# Nanobody variants against human OX-2 membrane glycoprotein

The target was the Ig-like V-type domain of human OX-2 membrane glycoprotein.

Target sequence: QVQVVTQDEREQLYTPASLKCSLQNAQEALIVTWQKKKAVSPENMVTFSENHGVVIQPAYKDKINITQLGLQNSTITFWNITLEDEGCYMCLFNTFGFGKISGTACLTVYV

Starting nanobody, numbered sequentially rather than by an antibody scheme: EVQLVESGGGLVQPGRSLTLSCAASGFTEGIYVDGWYRQAPGKQRELVAAIYNGRTKYADSVKGRFTISRDNAKNSIYLQMNSLRPEDTALYYCARMDKDSSDEDQDVWGQGTQVTVSS

Backbone model:
Amino acid sequence: QVQVVTQDEREQLYTPASLKCSLQNAQEALIVTWQKKKAVSPENMVTFSENHGVVIQPAYKDKINITQLGLQNSTITFWNITLEDEGCYMCLFNTFGFGKISGTACLTVYV
Amino acid sequence: EVQLVESGGGLVQPGRSLTLSCAASGFTEGIYVDGWYRQAPGKQRELVAAIYNGRTKYADSVKGRFTISRDNAKNSIYLQMNSLRPEDTALYYCARMDKDSSDEDQDVWGQGTQVTVSS
Repeated sequence: QVQVVTQDEREQLYTPASLKCSLQNAQEALIVTWQKKKAVSPENMVTFSENHGVVIQPAYKDKINITQLGLQNSTITFWNITLEDEGCYMCLFNTFGFGKISGTACLTVYV
Repeated sequence: EVQLVESGGGLVQPGRSLTLSCAASGFTEGIYVDGWYRQAPGKQRELVAAIYNGRTKYADSVKGRFTISRDNAKNSIYLQMNSLRPEDTALYYCARMDKDSSDEDQDVWGQGTQVTVSS
């Protein structure tokens, strides 16, 4: 059973914050996608793959970047968080042979 | 509207061969990771073989005995099972993952075909 290890974060308003995901058991991932959880469906933020590199959605280009590149360990960094950034985020690994495997990391913002 | 349909299962004697087929329909053009999985009663579903862009991988228990292949013209995925053993008895499923999809719940599964290996 492949698992994704995450860690929730609590960070001060208007400072940087980072969220991390680690795919366990060395399974091969083809793409990692970071998503913001929303009421209806998750919203894509950024993907990383060897074929396309880092692809950041337009709404997030000035807000985040992947600061740890990879398909086993992935880190996104918000460079200046606001109260709207509070919430839970998913990292989704599209694997070769074990389907899509995800983890959740939640960001709490304090003043 | 997307669908995977397995066929080719049955009752066979140990040491014999069987070919499973999985017909894919309703899928748009794309890059897919396809696989065969199996589940014996009371056990978790496990990967048997997967194929992606010409690359293959196999569970250790079937290496050298089973071969996965894909025929894009027929929209079909095959599992050639040779030297079957009683422990290969299981319900076999094919599944398809869009390599590029970010929808966690969009993997497509077939209904399964039973393979029983018994004397």

All structures and rankings here were computed, and none was measured.

## Candidate 1: D107E

In the starting design, the first reference, CDR3 residue D107 formed a salt bridge with target K100. Lengthening it to glutamate ranked far lower. The variant could not be placed reliably on the target, so the cause is uncertain, but the longer side chain may have mispositioned the charge.

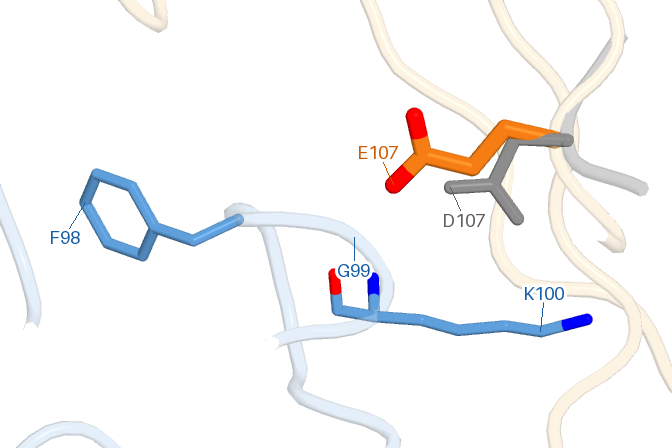
D107E laid onto the reference pose near target F98, G99 and K100, with the old side chain gray, the new one orange and target residues blue. These views use one predicted model apiece and draw its polar contacts as dashes; some don't hold up in repeat predictions, and the text doesn't count them.

## Candidate 2: Q106D and D107E

D107E was paired with an edit to neighboring Q106, which only grazed target K100 while D107 held the salt bridge. The pair ranked higher and became the reference. D106 took over the bridge, and E107 rested against target G99. Since D107E alone had ranked far lower, Q106D probably compensated by giving the lysine a well-placed acidic partner.

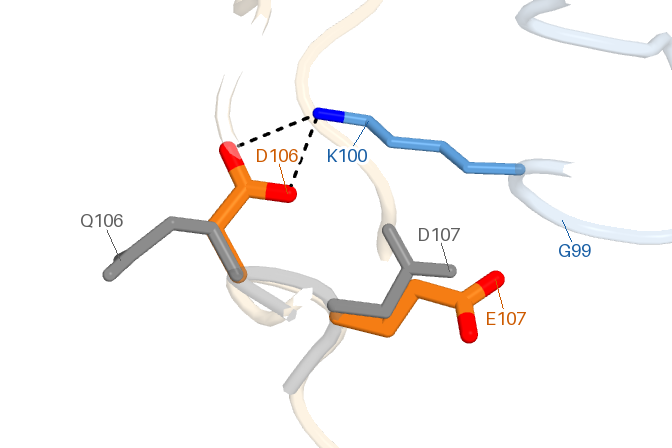
Q106D and D107E beside target G99 and K100.

## Candidate 3: K99Q

CDR3 residue K99 lay against target L30, hydrogen-bonded to N51 and made a backbone hydrogen bond to N94. With glutamine there, the design ranked lower. Q99 kept the target L30 and N94 contacts but lost the bond to N51, apparently gaining nothing in exchange.

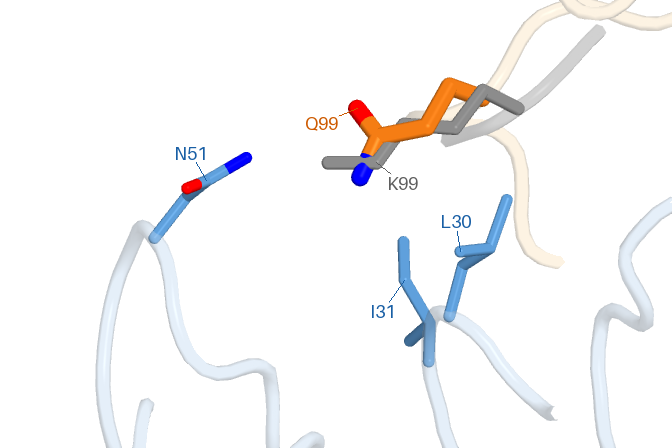
K99Q with target L30, I31 and N51.

## Candidate 4: M97H

Histidine replaced M97, a CDR3 residue nestled against target N94, G99 and K100. This candidate ranked far below the reference. H97 still met G99 and K100 but no longer N94, suggesting that a rigid, polar ring followed this surface less well than flexible methionine.

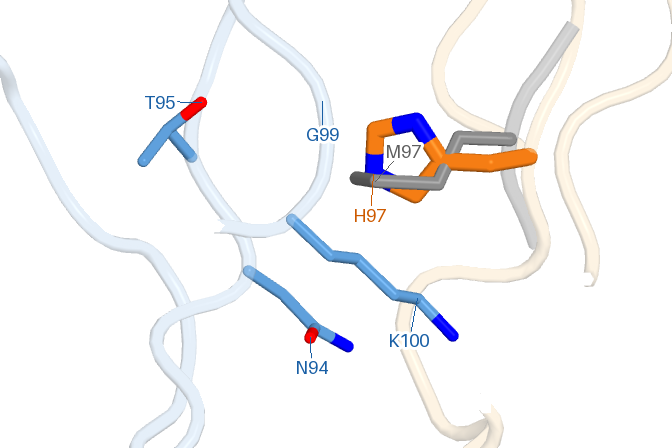
M97H among target N94, T95, G99 and K100.

## Candidate 5: E104L

E104 in CDR3 touched target M90 and L92 and hydrogen-bonded to target S102. Leucine lowered the ranking. It preserved both nonpolar contacts but could not form the hydrogen bond, so the polar tip of glutamate probably mattered even beside hydrophobic neighbors.

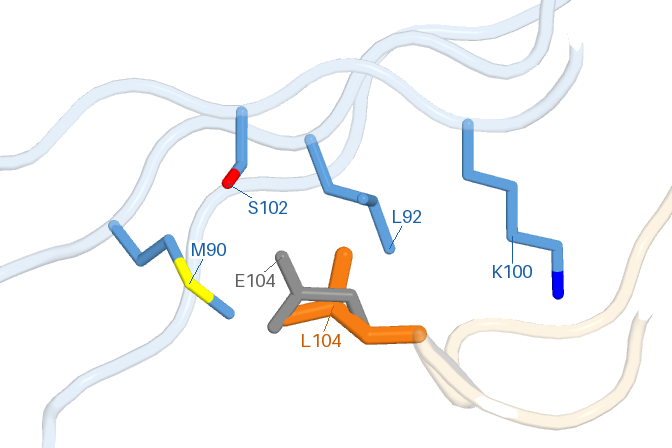
E104L near target M90, L92, K100 and S102.

## Candidate 6: R55Q

In CDR2, R55 formed a salt bridge with target E28 and leaned on target F96. The glutamine variant ranked far lower, and its docking was too uncertain to interpret. A shorter, neutral side chain would be expected to lose the charge pairing and cover less of the aromatic ring.

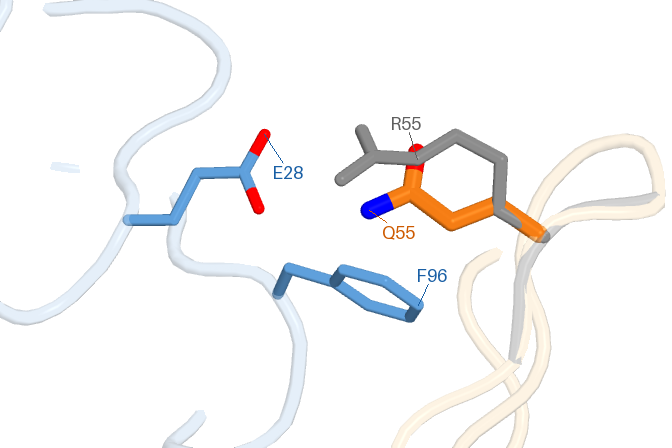
R55Q laid onto the reference pose beside target E28 and F96.

## Candidate 7: K99V

Valine replaced binder K99, whose contacts were with target L30, N51 and N94. It ranked higher and was carried forward. V99 gave up the N51 hydrogen bond but kept the backbone bond to N94 and touched target I31 as well as L30. A compact hydrophobic group likely suited these aliphatic neighbors, offering a return that glutamine had not.

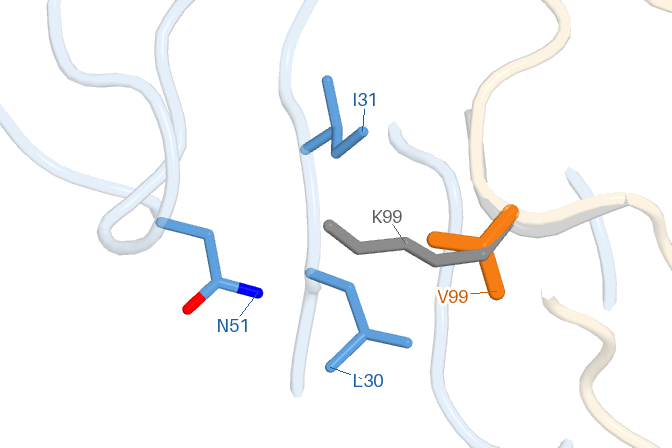
K99V with target L30, I31 and N51.

## Candidate 8: M97Y

Binder M97, still seated against target N94, G99 and K100, was changed to tyrosine. The result ranked lower than the reference. Y97 hydrogen-bonded to the target backbone at T95, G97, F98 and G99 and lay against T95, G99 and K100, while binder D98 gained a backbone bond to K100. However, the N94 packing and binder S101's hydrogen bond to K100 disappeared. Those losses, with the cost of burying a hydroxyl, may have outweighed the new bonds.

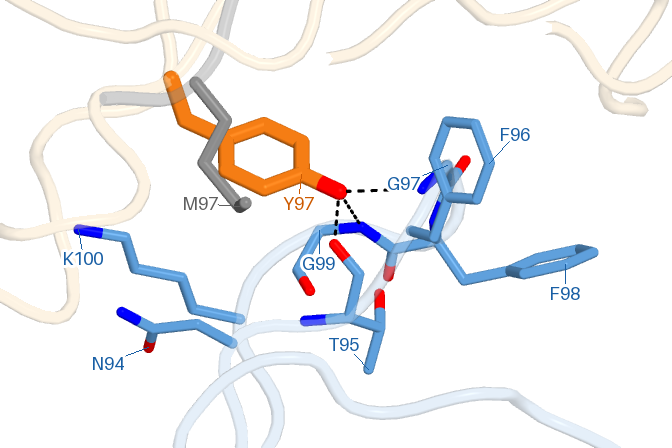
M97Y along the target stretch from N94 to K100.

## Candidate 9: I31N

The binder's own I31, in CDR1, had no consistent contact with the target. Asparagine there ranked higher, making this the new reference. N31 made no lasting contact either, although binder D98 gained a backbone hydrogen bond to target K100. An indirect effect on loop shape is possible, but the local contacts do not explain the result.

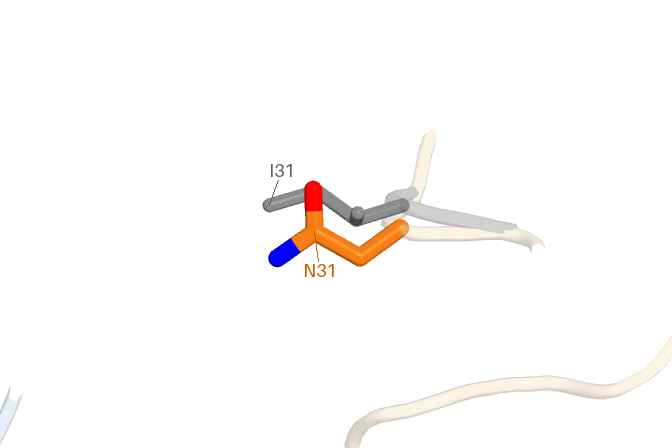
I31N, with no target residue close enough to be drawn.

## Candidate 10: V33Y

V33 in CDR1 sat against target F96. Enlarging it to tyrosine sent the design far down the ranking. Y33 reached target L30, F96 and G97 and hydrogen-bonded to the backbone of T95, G97 and G99. Meanwhile, binder R55 lost its contact with target F96, binder K57 its salt bridge to E28, and binder M97 its packing against N94. The ring probably crowded an already fitted site.

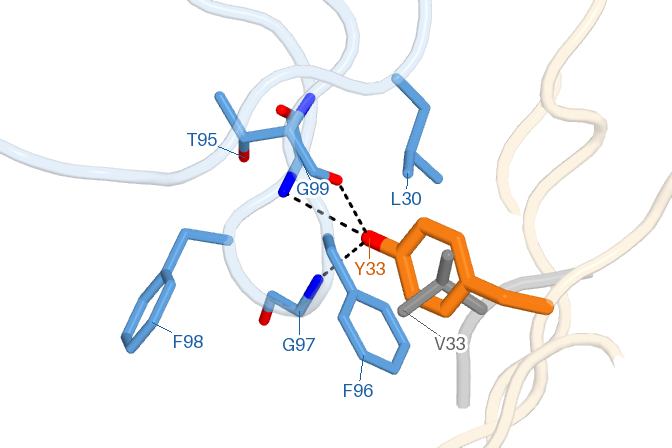
V33Y near target L30 and the stretch from T95 to G99.

## Candidate 11: D106K

This edit reversed the charge of binder D106, the salt-bridge partner of target K100. It ranked far lower. K106 found no stable contact, binder D98 lost its backbone bond to K100, and binder E104 left target L92. Binder E107 gained a bond to the target G99 backbone, but this likely counted for little once an attraction had become a repulsion.

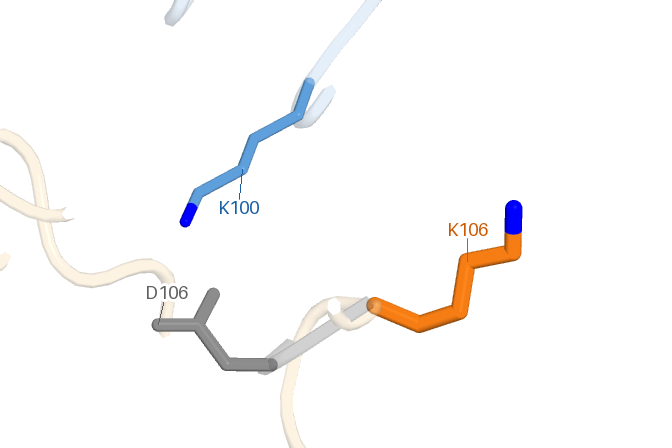
D106K beside target K100.

## Candidate 12: K57L and V99M

K57 in CDR2 formed a salt bridge with target E28, touched F96 and hydrogen-bonded to its backbone. Binder V99 contacted target L30, I31 and N94. Changed together to leucine and methionine, they ranked far below the reference. L57 retained only the F96 packing, while M99 kept valine's contacts and added packing against N94. Binder Y37 and M97 lost their packing against target G97 and N94, respectively. Removing the lysine's polar bonds is a plausible cause, but neither edit was tested alone.

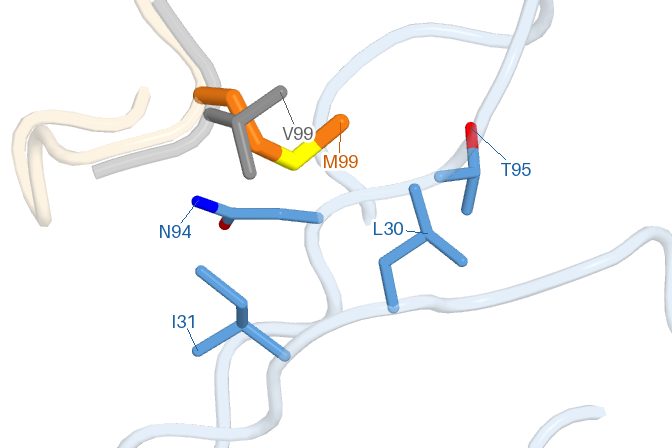
V99M with target L30, I31, N94 and T95.

## Candidate 13: S101L

S101 in CDR3 bonded through its backbone to target N94 and K100, and through its hydroxyl to K100. Leucine ranked far lower. The backbone bonds survived, but the hydroxyl bond went, as did binder Y37's packing against target G97, binder K57's bridge to E28 and binder D98's bond to K100. Both the small size and the polarity of serine may have helped seat the loop.

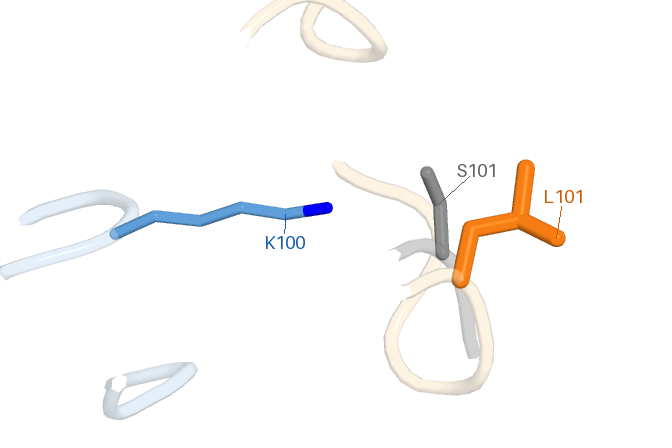
S101L beside target K100.

## Candidate 14: M97Y

Tyrosine again replaced binder M97, which touched target N94, G99 and K100, this time with I31N present. Once more it ranked lower. Y97 made the same bonds to the target backbone, at the same expense of N94 packing and binder S101's bond to K100. The repetition suggests a local mismatch independent of the CDR1 edit.

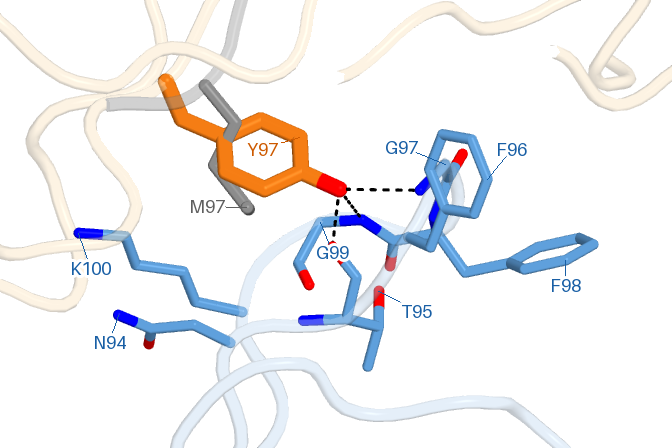
M97Y beside target residues N94 through K100.

## Candidate 15: M97Y and E104L

These edits altered both M97, against target N94, G99 and K100, and E104, which touched target L92 and hydrogen-bonded to target S102. The combination ranked far lower. Y97 again traded N94 packing for backbone bonds, and L104 touched target L92, K100 and S102 without the hydrogen bond. Binder S101 lost its hydroxyl bond to K100, and binder S102 switched from a backbone to a side-chain bond with target Q35. Each edit had ranked lower separately, so their costs probably accumulated.

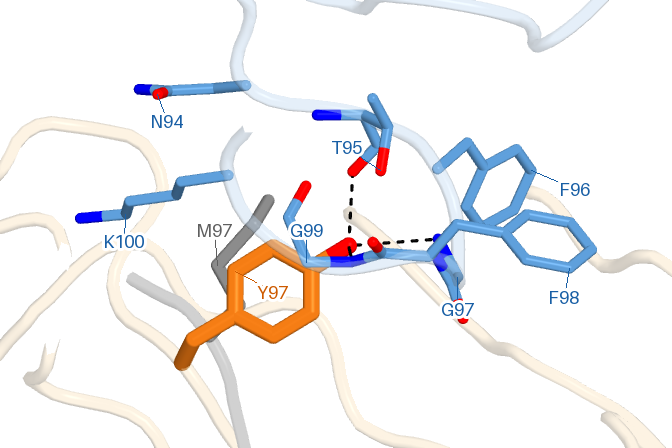
M97Y in the double variant, with target N94 through K100.

## Candidate 16: M97R

Arginine was placed at binder M97, facing target N94, G99 and K100. A far lower ranking followed. R97 hydrogen-bonded to N94 and the T95 backbone but kept only the G99 packing. Binder Y37 lost its packing against target G97, and binder K57 its polar links to target E28 and F96. A positive charge near target K100 may have unsettled the wider interface.

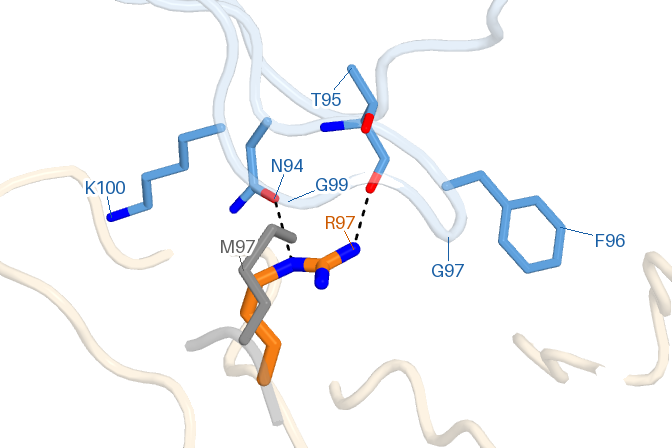
M97R among target N94, T95, G99 and K100.

## Candidate 17: A50W

A50 in CDR2 presented its methyl group to target F96. With tryptophan in its place, the candidate ranked far lower and yielded no dependable model of the complex. The indole probably took up room that F96 needed.

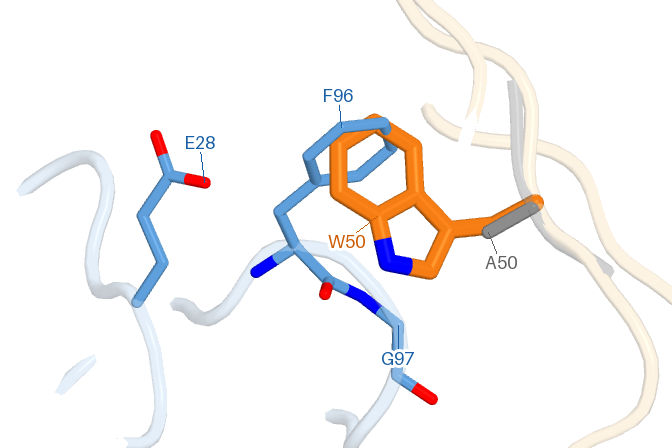
A50W laid onto the reference pose near target E28, F96 and G97.

## The design with I31N, K99V, Q106D and D107E

Candidate 9 was the best overall. It ranked far higher than the start, and its interface was predicted with confidence.

Final sequence: EVQLVESGGGLVQPGRSLTLSCAASGFTEGNYVDGWYRQAPGKQRELVAAIYNGRTKYADSVKGRFTISRDNAKNSIYLQMNSLRPEDTALYYCARMDVDSSDEDDEVWGQGTQVTVSS

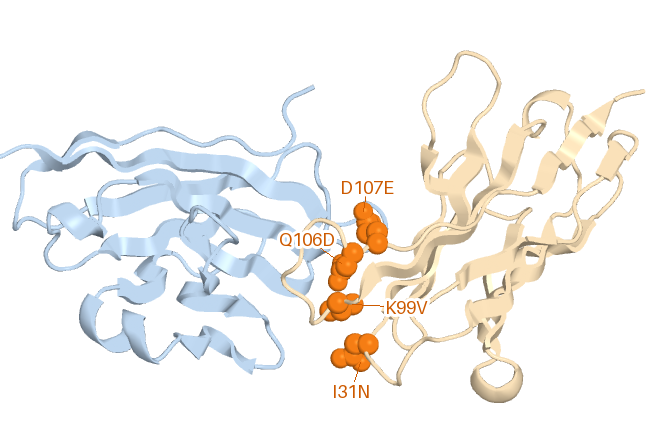
The final complex, with the target pale blue, the binder pale orange and side chains that differ from the start as orange spheres.

## What the predictions favored

The target loop from F96 to G99 anchored the modelled interface. Binder V33, A50, Y52, R55 and K57 surrounded F96, while framework Y37 and L47 met target G97, with L47 also touching F98. The predictions favored small side chains at binder positions 33 and 50 and a positive charge facing target E28 at 55, and probably at 57.

In CDR3, they favored methionine at 97 over histidine, tyrosine or arginine, and compact, hydrophobic valine at 99 against target L30 and I31. Target K100 was best served by serine at binder 101 and an acid at 106, with E107 favored only alongside D106. Glutamate at 104 supplied a hydrogen bond to target S102. Asparagine was preferred at binder 31, for reasons that remained unclear.

The rankings argued against bulky rings near target F96, positive charges near target K100, and hydrophobic replacements for hydrogen-bonding serine or glutamate. Extra hydrogen bonds did not improve predicted binding when they came at the expense of existing packing.